Side-chain replacements in a nanobody designed against nucleoside diphosphate kinase

The target is nucleoside diphosphate kinase from Desulforapulum autotrophicum, an enzyme that transfers phosphate between nucleotides. The site combines helix, strand and loop residues. All structures and outcomes here are computed predictions, with no assay behind them.

Target sequence: MERTLSIIKPDGVKKNLIGEVVKRFQDQGIHIAALKMMQLTQKQAQGFYAVHRERPFFNSLTEFMTSGPIVVMVLEGDDVIAKNRKLMGATNFKEAEEGTIRRDFATDIEKNVVHGSDAPETAAFEIGYFFNDMEIVG

Starting nanobody: QVQLVESGGGLVQAGGSLRLSCVVSGSIKDAYYIGWYRQAPGKQRELVAAISTDGTTYYVDSVKGRFTISKDNAKKTVYLQMNSLKPEDTADYFCNLMKYEQPTPDVWGQGTQVTVSS

Structure prediction before any mutation:
């Protein structure tokens, strides 16, 4: 069974979207195998996003992701990486398809409500970054 | 598939100018920045300038005031205007397409050589 990491970002939490996002996953038959709320430190955000360290958006990304609490989840299901990314919508919310989370709730490209792993190898890294095996209850 | 094709490199005397072009073909739906990296012989590749889909620009300190990045969305082209060139600007210049927040590998062009003679 495939797994992916999902994050409700600080803007999603501030907009009270935790329930809405979880509902959309469950409406699509996606199983939530782990869920927790946390506040990232700067070091934790920089470690998670280390592949972007040399990017023009690295500082704004890590500042944003530490600006408030987040909800991290392990999602599980058939083709769940692709399913989750379809529910999220395109990074540019103005181009996101009707009915996607970003089309409905995002206000700019960076403050875009949700994160989802983009490939199986990145999903494995990202899940292991936030959850040990005991925290993934299945 | 996304492809990036650079042009405009060459040999120029110090103090001169060059304009690099990067033509993007294919879908750019998830692109956030298109930018220019450079790599001098024996050195690490470094980001020089980038422009976002909303027009926000980034420059490394060593080129601020001398280089200008711009885009033409109709032509799917990103330009780097390089003025007041110095010998230390000599490098291979690579166009690069960056997605926001995604760790999958970037799309790179083949590069164009810029040589600044003293």
């Amino acid at each position: 069974m495939e797994r992916t990491l999902s994050i409700i970002k600080p803007d999603g939490v501030k907009k009270n979207l935790i329930g809405e996002v979880v509902k959309r996953f469950q409406d699509q038959g996606i199983h939530i195998a782990a869920l927790k709320m946390m506040q990232l430190t700067q070091k934790q955000a920089q470690g998670f996003y280390a592949v972007h360290r040399e990017r023009p958006f690295f500082n704004s990304l890590t500042e944003f992701m530490t600006s408030g609490p987040i909800v991290v989840m392990v999602l599980e299901g058939d083709d769940v990486i692709a399913k989750n990314r379809k529910l999220m919508g395109a990074t540019n919310f103005k181009e996101a398809e009707e009915g996607t989370i970003r089309r409905d709730f995002a206000t700019d490209i960076e403050k875009n409500v949700v994160h989802g792993s983009d490939a199986p190898e990145t999903a494995a890294f990202e899940i292991g970054y936030f959850f040990n095996d005991m925290e993934i209850v299945g | 598939q996304v492809q990036l094709v650079e042009s405009g490199g060459g040999l120029v005397q110090a103090g001169g100018s060059l304009r690099l072009s990067c033509v993007v073909s294919g879908s750019i739906k998830d692109a956030y920045y298109i930018g220019w990296y450079r790599q001098a012989p024996g050195k690490q590749r470094e980001l020089v300038a980038a422009i976002s889909t909303d027009g926000t620009t980034y420059y490394v300190d060593s080129v601020k005031g001398r280089f200008t990045i711009s885009k033409d969305n109709a032509k799917k082209t990103v330009y780097l205007q390089m003025n007041s060139l110095k010998p230390e600007d000599t490098a291979d210049y690579f166009c690069n397409l960056m997605k926001y927040e995604q760790p999958t590998p970037d799309v790179w062009g083949q590069g164009t050589q810029v040589t600044v003679s003293s």

Numbering is sequential along each chain and follows no antibody scheme. The binder's CDR3 loop initially spans target residues including K9, Y49, R55 and D118, while CDR1 and CDR2 lie near target A90, I109 and E110. Each variant makes replacements in the incumbent, the best binder so far, and is compared with it. Only a predicted improvement is carried forward.

1. Y32S+Y58G is predicted to be severely damaging, and no reliable complex is obtained. In CDR1, Y32 rests against target F57, I109 and E110 and hydrogen-bonds to E110, whereas Y58 in CDR2 has no stable contact. Losing the ring at 32 is a plausible cause, although the replacements are not separated.

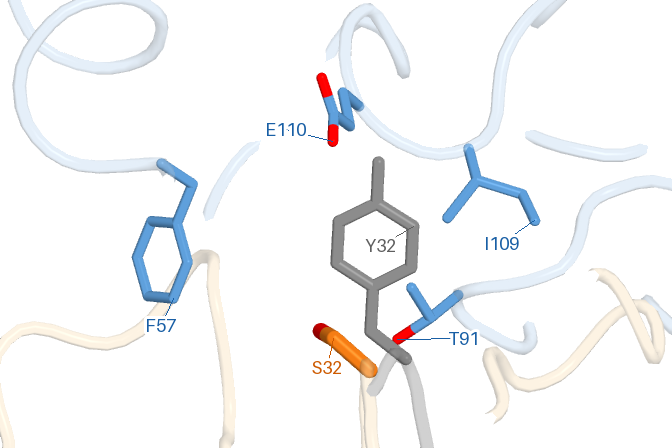
Y32S with target F57, T91, I109 and E110; in close-ups the old side chain is gray, the new one orange and target residues blue. These views use one predicted model apiece and draw its polar contacts as dashes; the description keeps to bonds found in a majority of the models.

2. Q102L is predicted to be tolerated. This CDR3 glutamine hydrogen-bonds to target R85 and lies against D118; leucine only grazes target V51, H52 and D118. New salt bridges, from binder K99 to target D118 and binder E101 to target R102, may compensate.

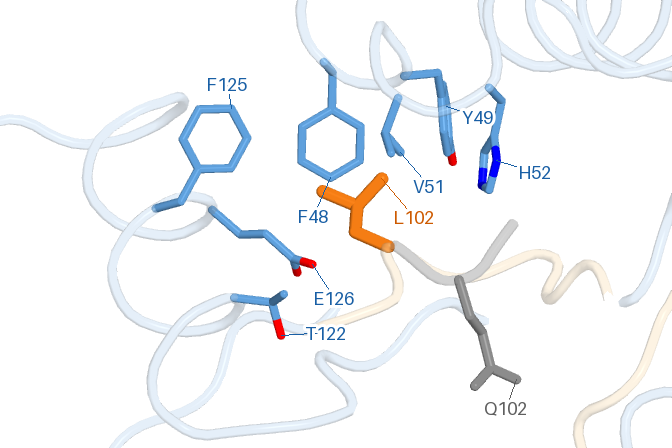
Q102L with target residues including V51 and H52.

3. D106S, in CDR3, is expected to make little difference. Aspartate forms a salt bridge with target R55, which serine hardly reaches. That charge pair appears dispensable, at least when a small polar residue takes over.

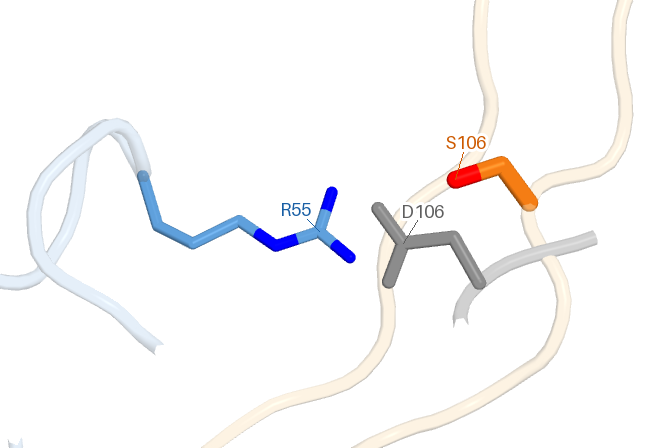
D106S with target R55.

4. Y33I+P103Y leaves predicted binding about level. I33 gives CDR1 a new contact with target F57. In CDR3, P103 lies against target D118 and T122; tyrosine meets V51 and T122 and bonds to D118 through its own backbone. Binder Y32 loses contacts, perhaps cancelling these gains.

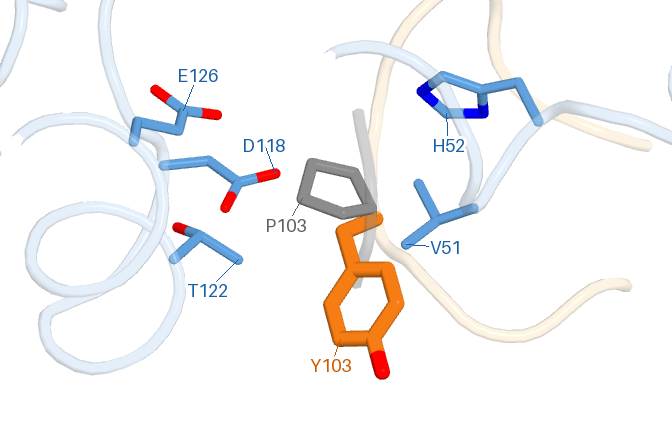
P103Y with target V51, H52, D118, T122 and E126.

5. M98E is a poorer predicted binder. The CDR3 methionine covers target R55 and P56. Glutamate forms a salt bridge with R55 and touches F57 but leaves P56, suggesting that a flexible nonpolar chain serves this patch better than a complementary charge.

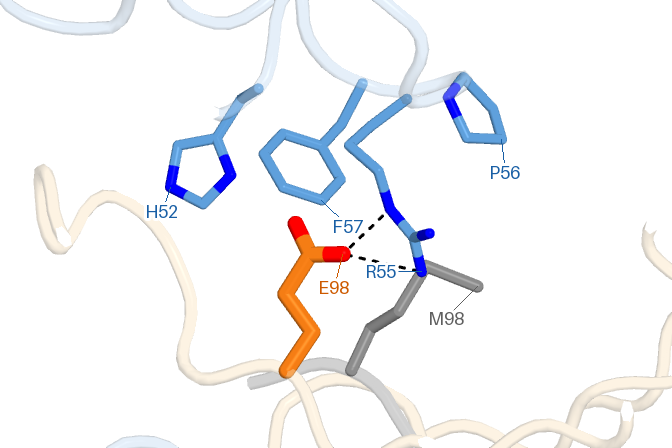
M98E with target H52, R55, P56 and F57.

6. M98I+Q102T is expected to hurt. Isoleucine retains target R55 but not P56, and threonine stays against target D118 without the hydrogen bond to R85. Since Q102L gives up that bond harmlessly, the shorter, branched residue at 98 is the likelier culprit, though neither replacement is isolated.

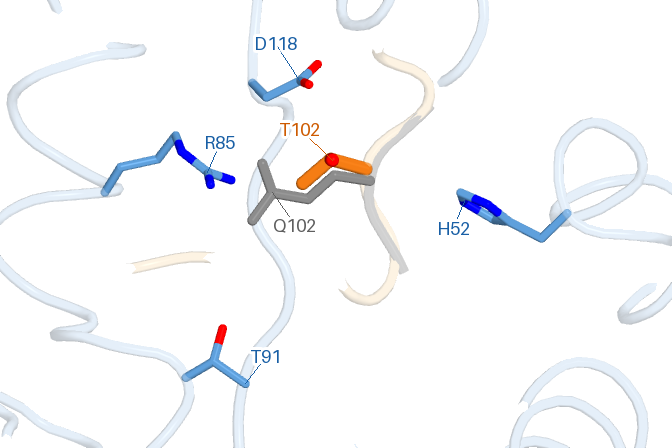
Q102T with target H52, R85, T91 and D118.

7. Y58L+Y100V is predicted to be neutral. In CDR3, Y100 contacts target F57, T91 and E110; valine keeps F57 and adds L61. L58 reaches target P56 as binder M98 loses it. A smaller nonpolar residue can apparently serve at 100 in this pairing.

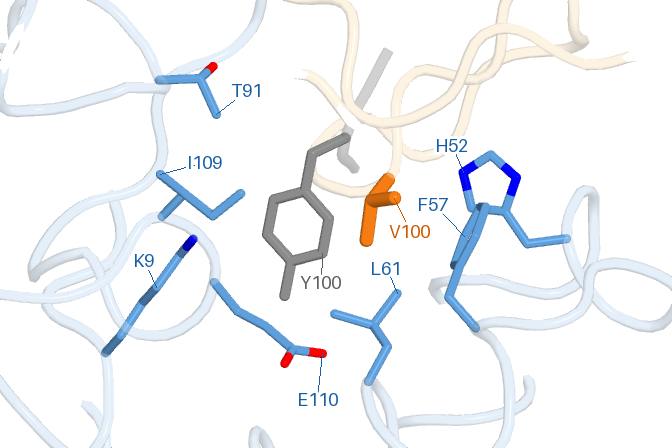
Y100V with target residues including F57, L61, T91 and E110.

8. Y100I+D106F is predicted to be very damaging, with no dependable binding geometry. It removes both the ring against target F57 and the salt bridge to target R55. Valine and serine are accepted at these respective positions, so the bulk of F106, or the combination, may be responsible.

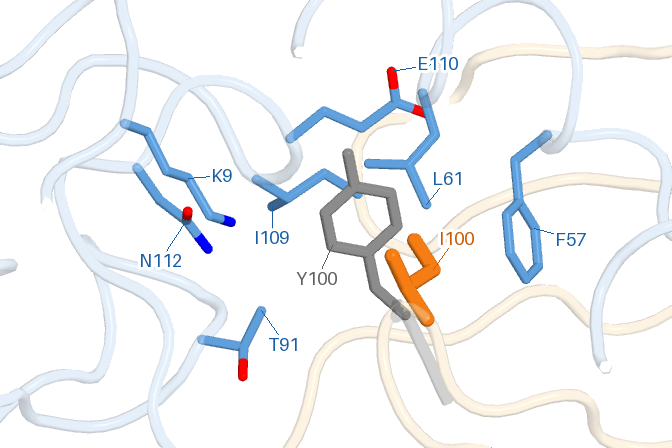
Y100I with target residues including F57, T91 and E110.

9. Y58M+E101Y gives a poorer predicted binder. In CDR3, E101 forms a salt bridge with target K9 and hydrogen-bonds to Y49 and H115. Tyrosine packs widely, reaching target F64 and M65, and M58 meets target P56. The added packing probably cannot repay the lost charge pairing.

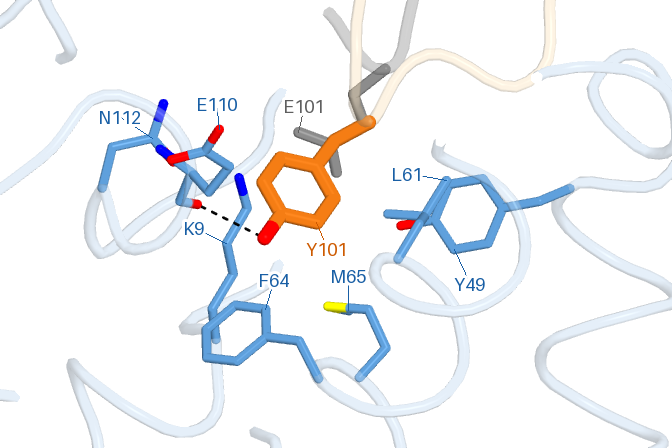
E101Y with target residues including K9, Y49, F64 and M65.

10. Y100E is predicted to be damaging. Glutamate keeps only target F57 from the tyrosine's contacts, and binder E101 loses its bonds to target Y49 and H52. A carboxylate is probably ill suited between aromatic F57 and acidic E110.

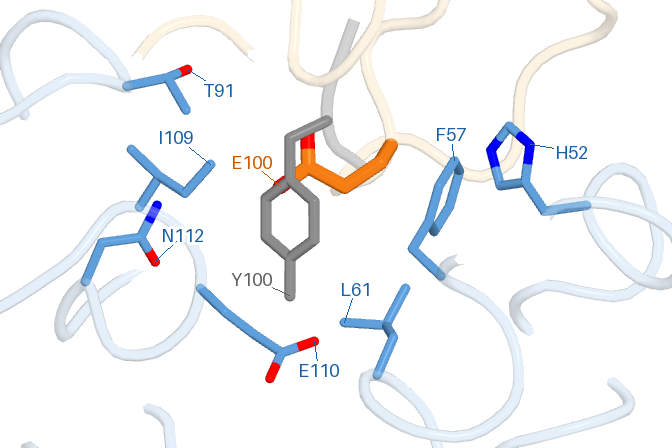
Y100E with target residues including F57, T91 and E110.

11. A50D, in CDR2, is expected to hurt. Neither side chain holds a steady target contact, yet the binder shifts: its Y32 loses target F57, I109 and E110, and its D30 approaches the like-charged target D118. The effect appears indirect.

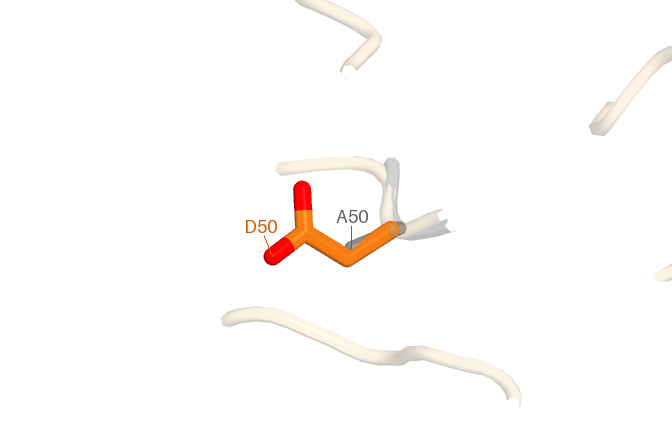
A50D, with the old binder laid onto the new pose and no target residue near enough to draw.

12. D54E is predicted to be advantageous and becomes the incumbent. Neither acid at this CDR2 position contacts the target consistently. Binder A50 gains target P56 and binder Y100 gains target I109, but both also do so with the neutral D106S, so the contacts leave the improvement unexplained.

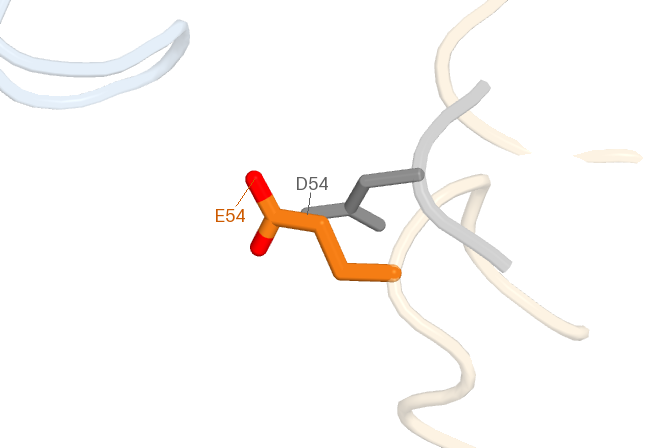
D54E, with no target residue near enough to draw.

13. Y58L+D106R is a far poorer predicted binder and cannot be placed reliably on the target. In the incumbent, Y58 lies against target P56 and D106 pairs with target R55. Y58L is tolerated in variant 7, which points, without proof, to a bulky positive residue facing R55.

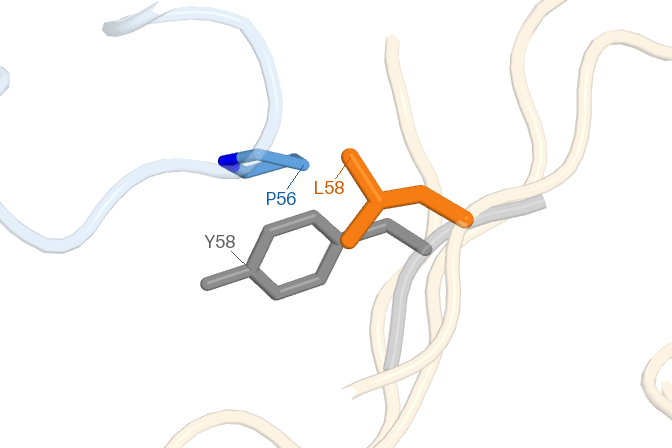
Y58L with target P56.

14. E101P is expected to hurt greatly, yielding no credible complex. Proline removes the carboxylate that engages target K9, Y49 and H115. It also lacks a backbone NH and may distort CDR3, so charge and loop shape could both contribute.

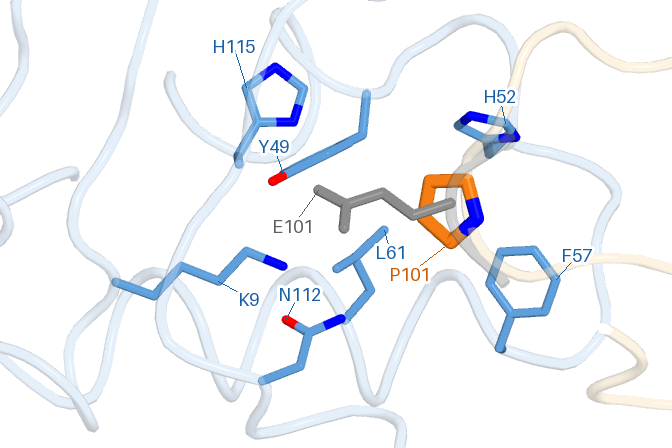
E101P with target residues including K9, Y49 and H115.

15. I28N+T53I is a better predicted binder, and both replacements join D54E in the incumbent. In CDR2, T53 by now only brushes target I109, whereas isoleucine sits against I109 and N92, plausibly a better nonpolar fit. Position 28 makes no stable contact before or after, but nearby binder K29 gains a backbone bond with target T91, and binder D30 a salt bridge with target R85. Either replacement could contribute.

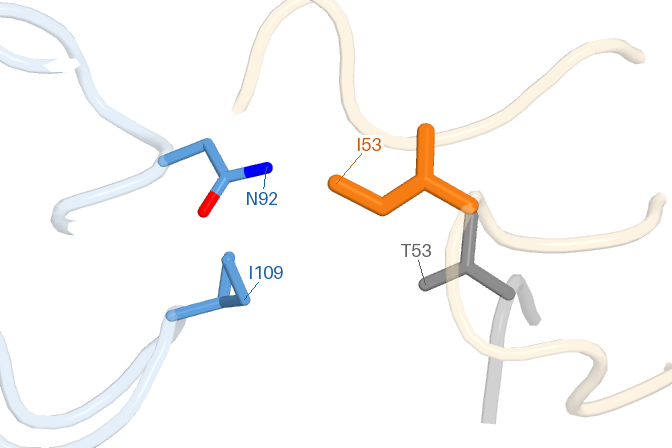
T53I with target N92 and I109.

16. Y32F is predicted to be damaging. Phenylalanine preserves the packing against target F57, I109 and E110 but cannot hydrogen-bond to E110. The bridge from binder D30 to target R85 also disappears, suggesting that the hydroxyl helps position CDR1.

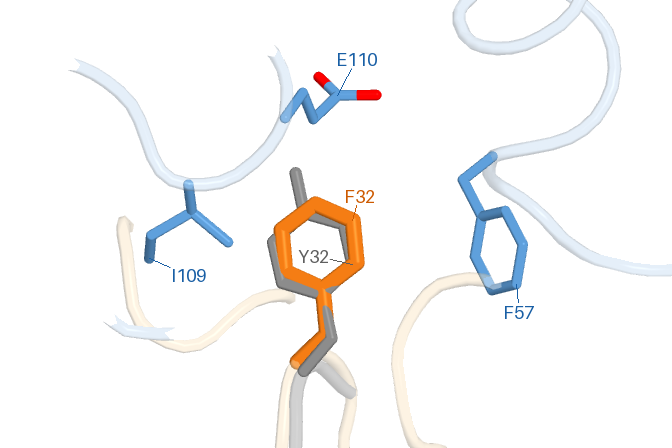
Y32F with target F57, I109 and E110.

17. Y32G+E101D is expected to hurt. D101 retains the salt bridge to target K9 and the hydrogen bonds to Y49 and H115. Glycine, however, reduces the tyrosine's contacts to a faint touch on target I109, making it the more probable cause.

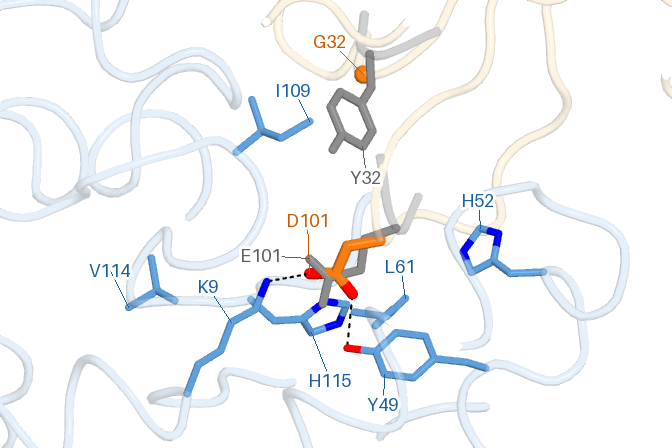
E101D and Y32G with target residues including K9, Y49, I109 and H115.

18. E101D+P103R is predicted to be advantageous, and both replacements are kept. D101 reproduces the glutamate's contacts. Where proline meets only target D118 and T122, arginine extends along F48, T122 and F125, bonds to the F48 backbone and forms a salt bridge with E126. These additions suggest that R103 supplies the gain, although it is never tested alone.

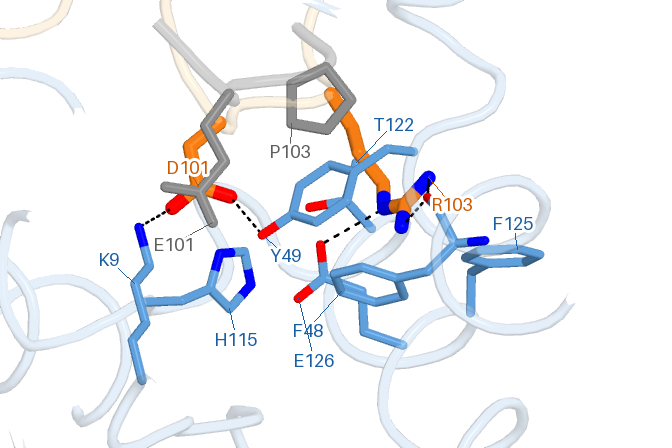
E101D and P103R with target residues including K9, F48, F125 and E126.

The best design overall is variant 18, carrying I28N+T53I+D54E+E101D+P103R. It is a far better predicted binder than the start, with a confidently modelled interface.

Final nanobody: QVQLVESGGGLVQAGGSLRLSCVVSGSNKDAYYIGWYRQAPGKQRELVAAISIEGTTYYVDSVKGRFTISKDNAKKTVYLQMNSLKPEDTADYFCNLMKYDQRTPDVWGQGTQVTVSS

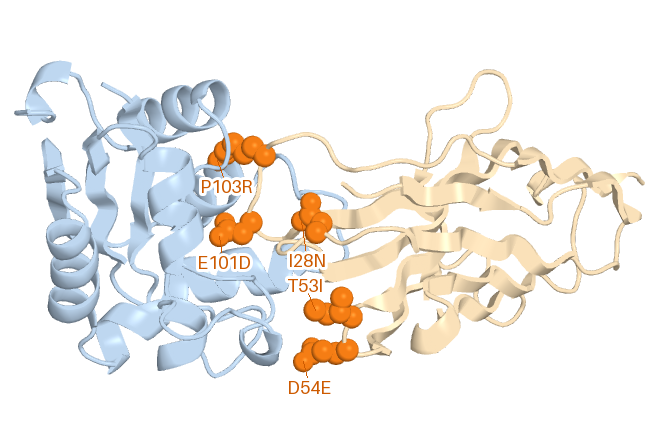
The final complex, with the target pale blue, the binder pale orange and side chains that differ from the start as orange spheres.

The predictions favor an acid at binder position 101, facing target K9, Y49 and H115, and a tyrosine at 32 that both covers target F57 and I109 and bonds to E110. They favor methionine at 98 over target R55 and P56, and an aromatic or small nonpolar residue at 100 beside target F57. The paired replacements suggest isoleucine at 53 against target I109 and a long, basic side chain at 103 reaching target E126. Glutamate at 54 is preferred for unclear reasons, while 102 accepts leucine and 106 serine. The predictions disfavor acids at 50, 98 and 100, removing the hydroxyl or ring at 32, and losing the charge at 101. Bulky or positive residues at 106 also look best avoided, though that evidence comes only from pairs.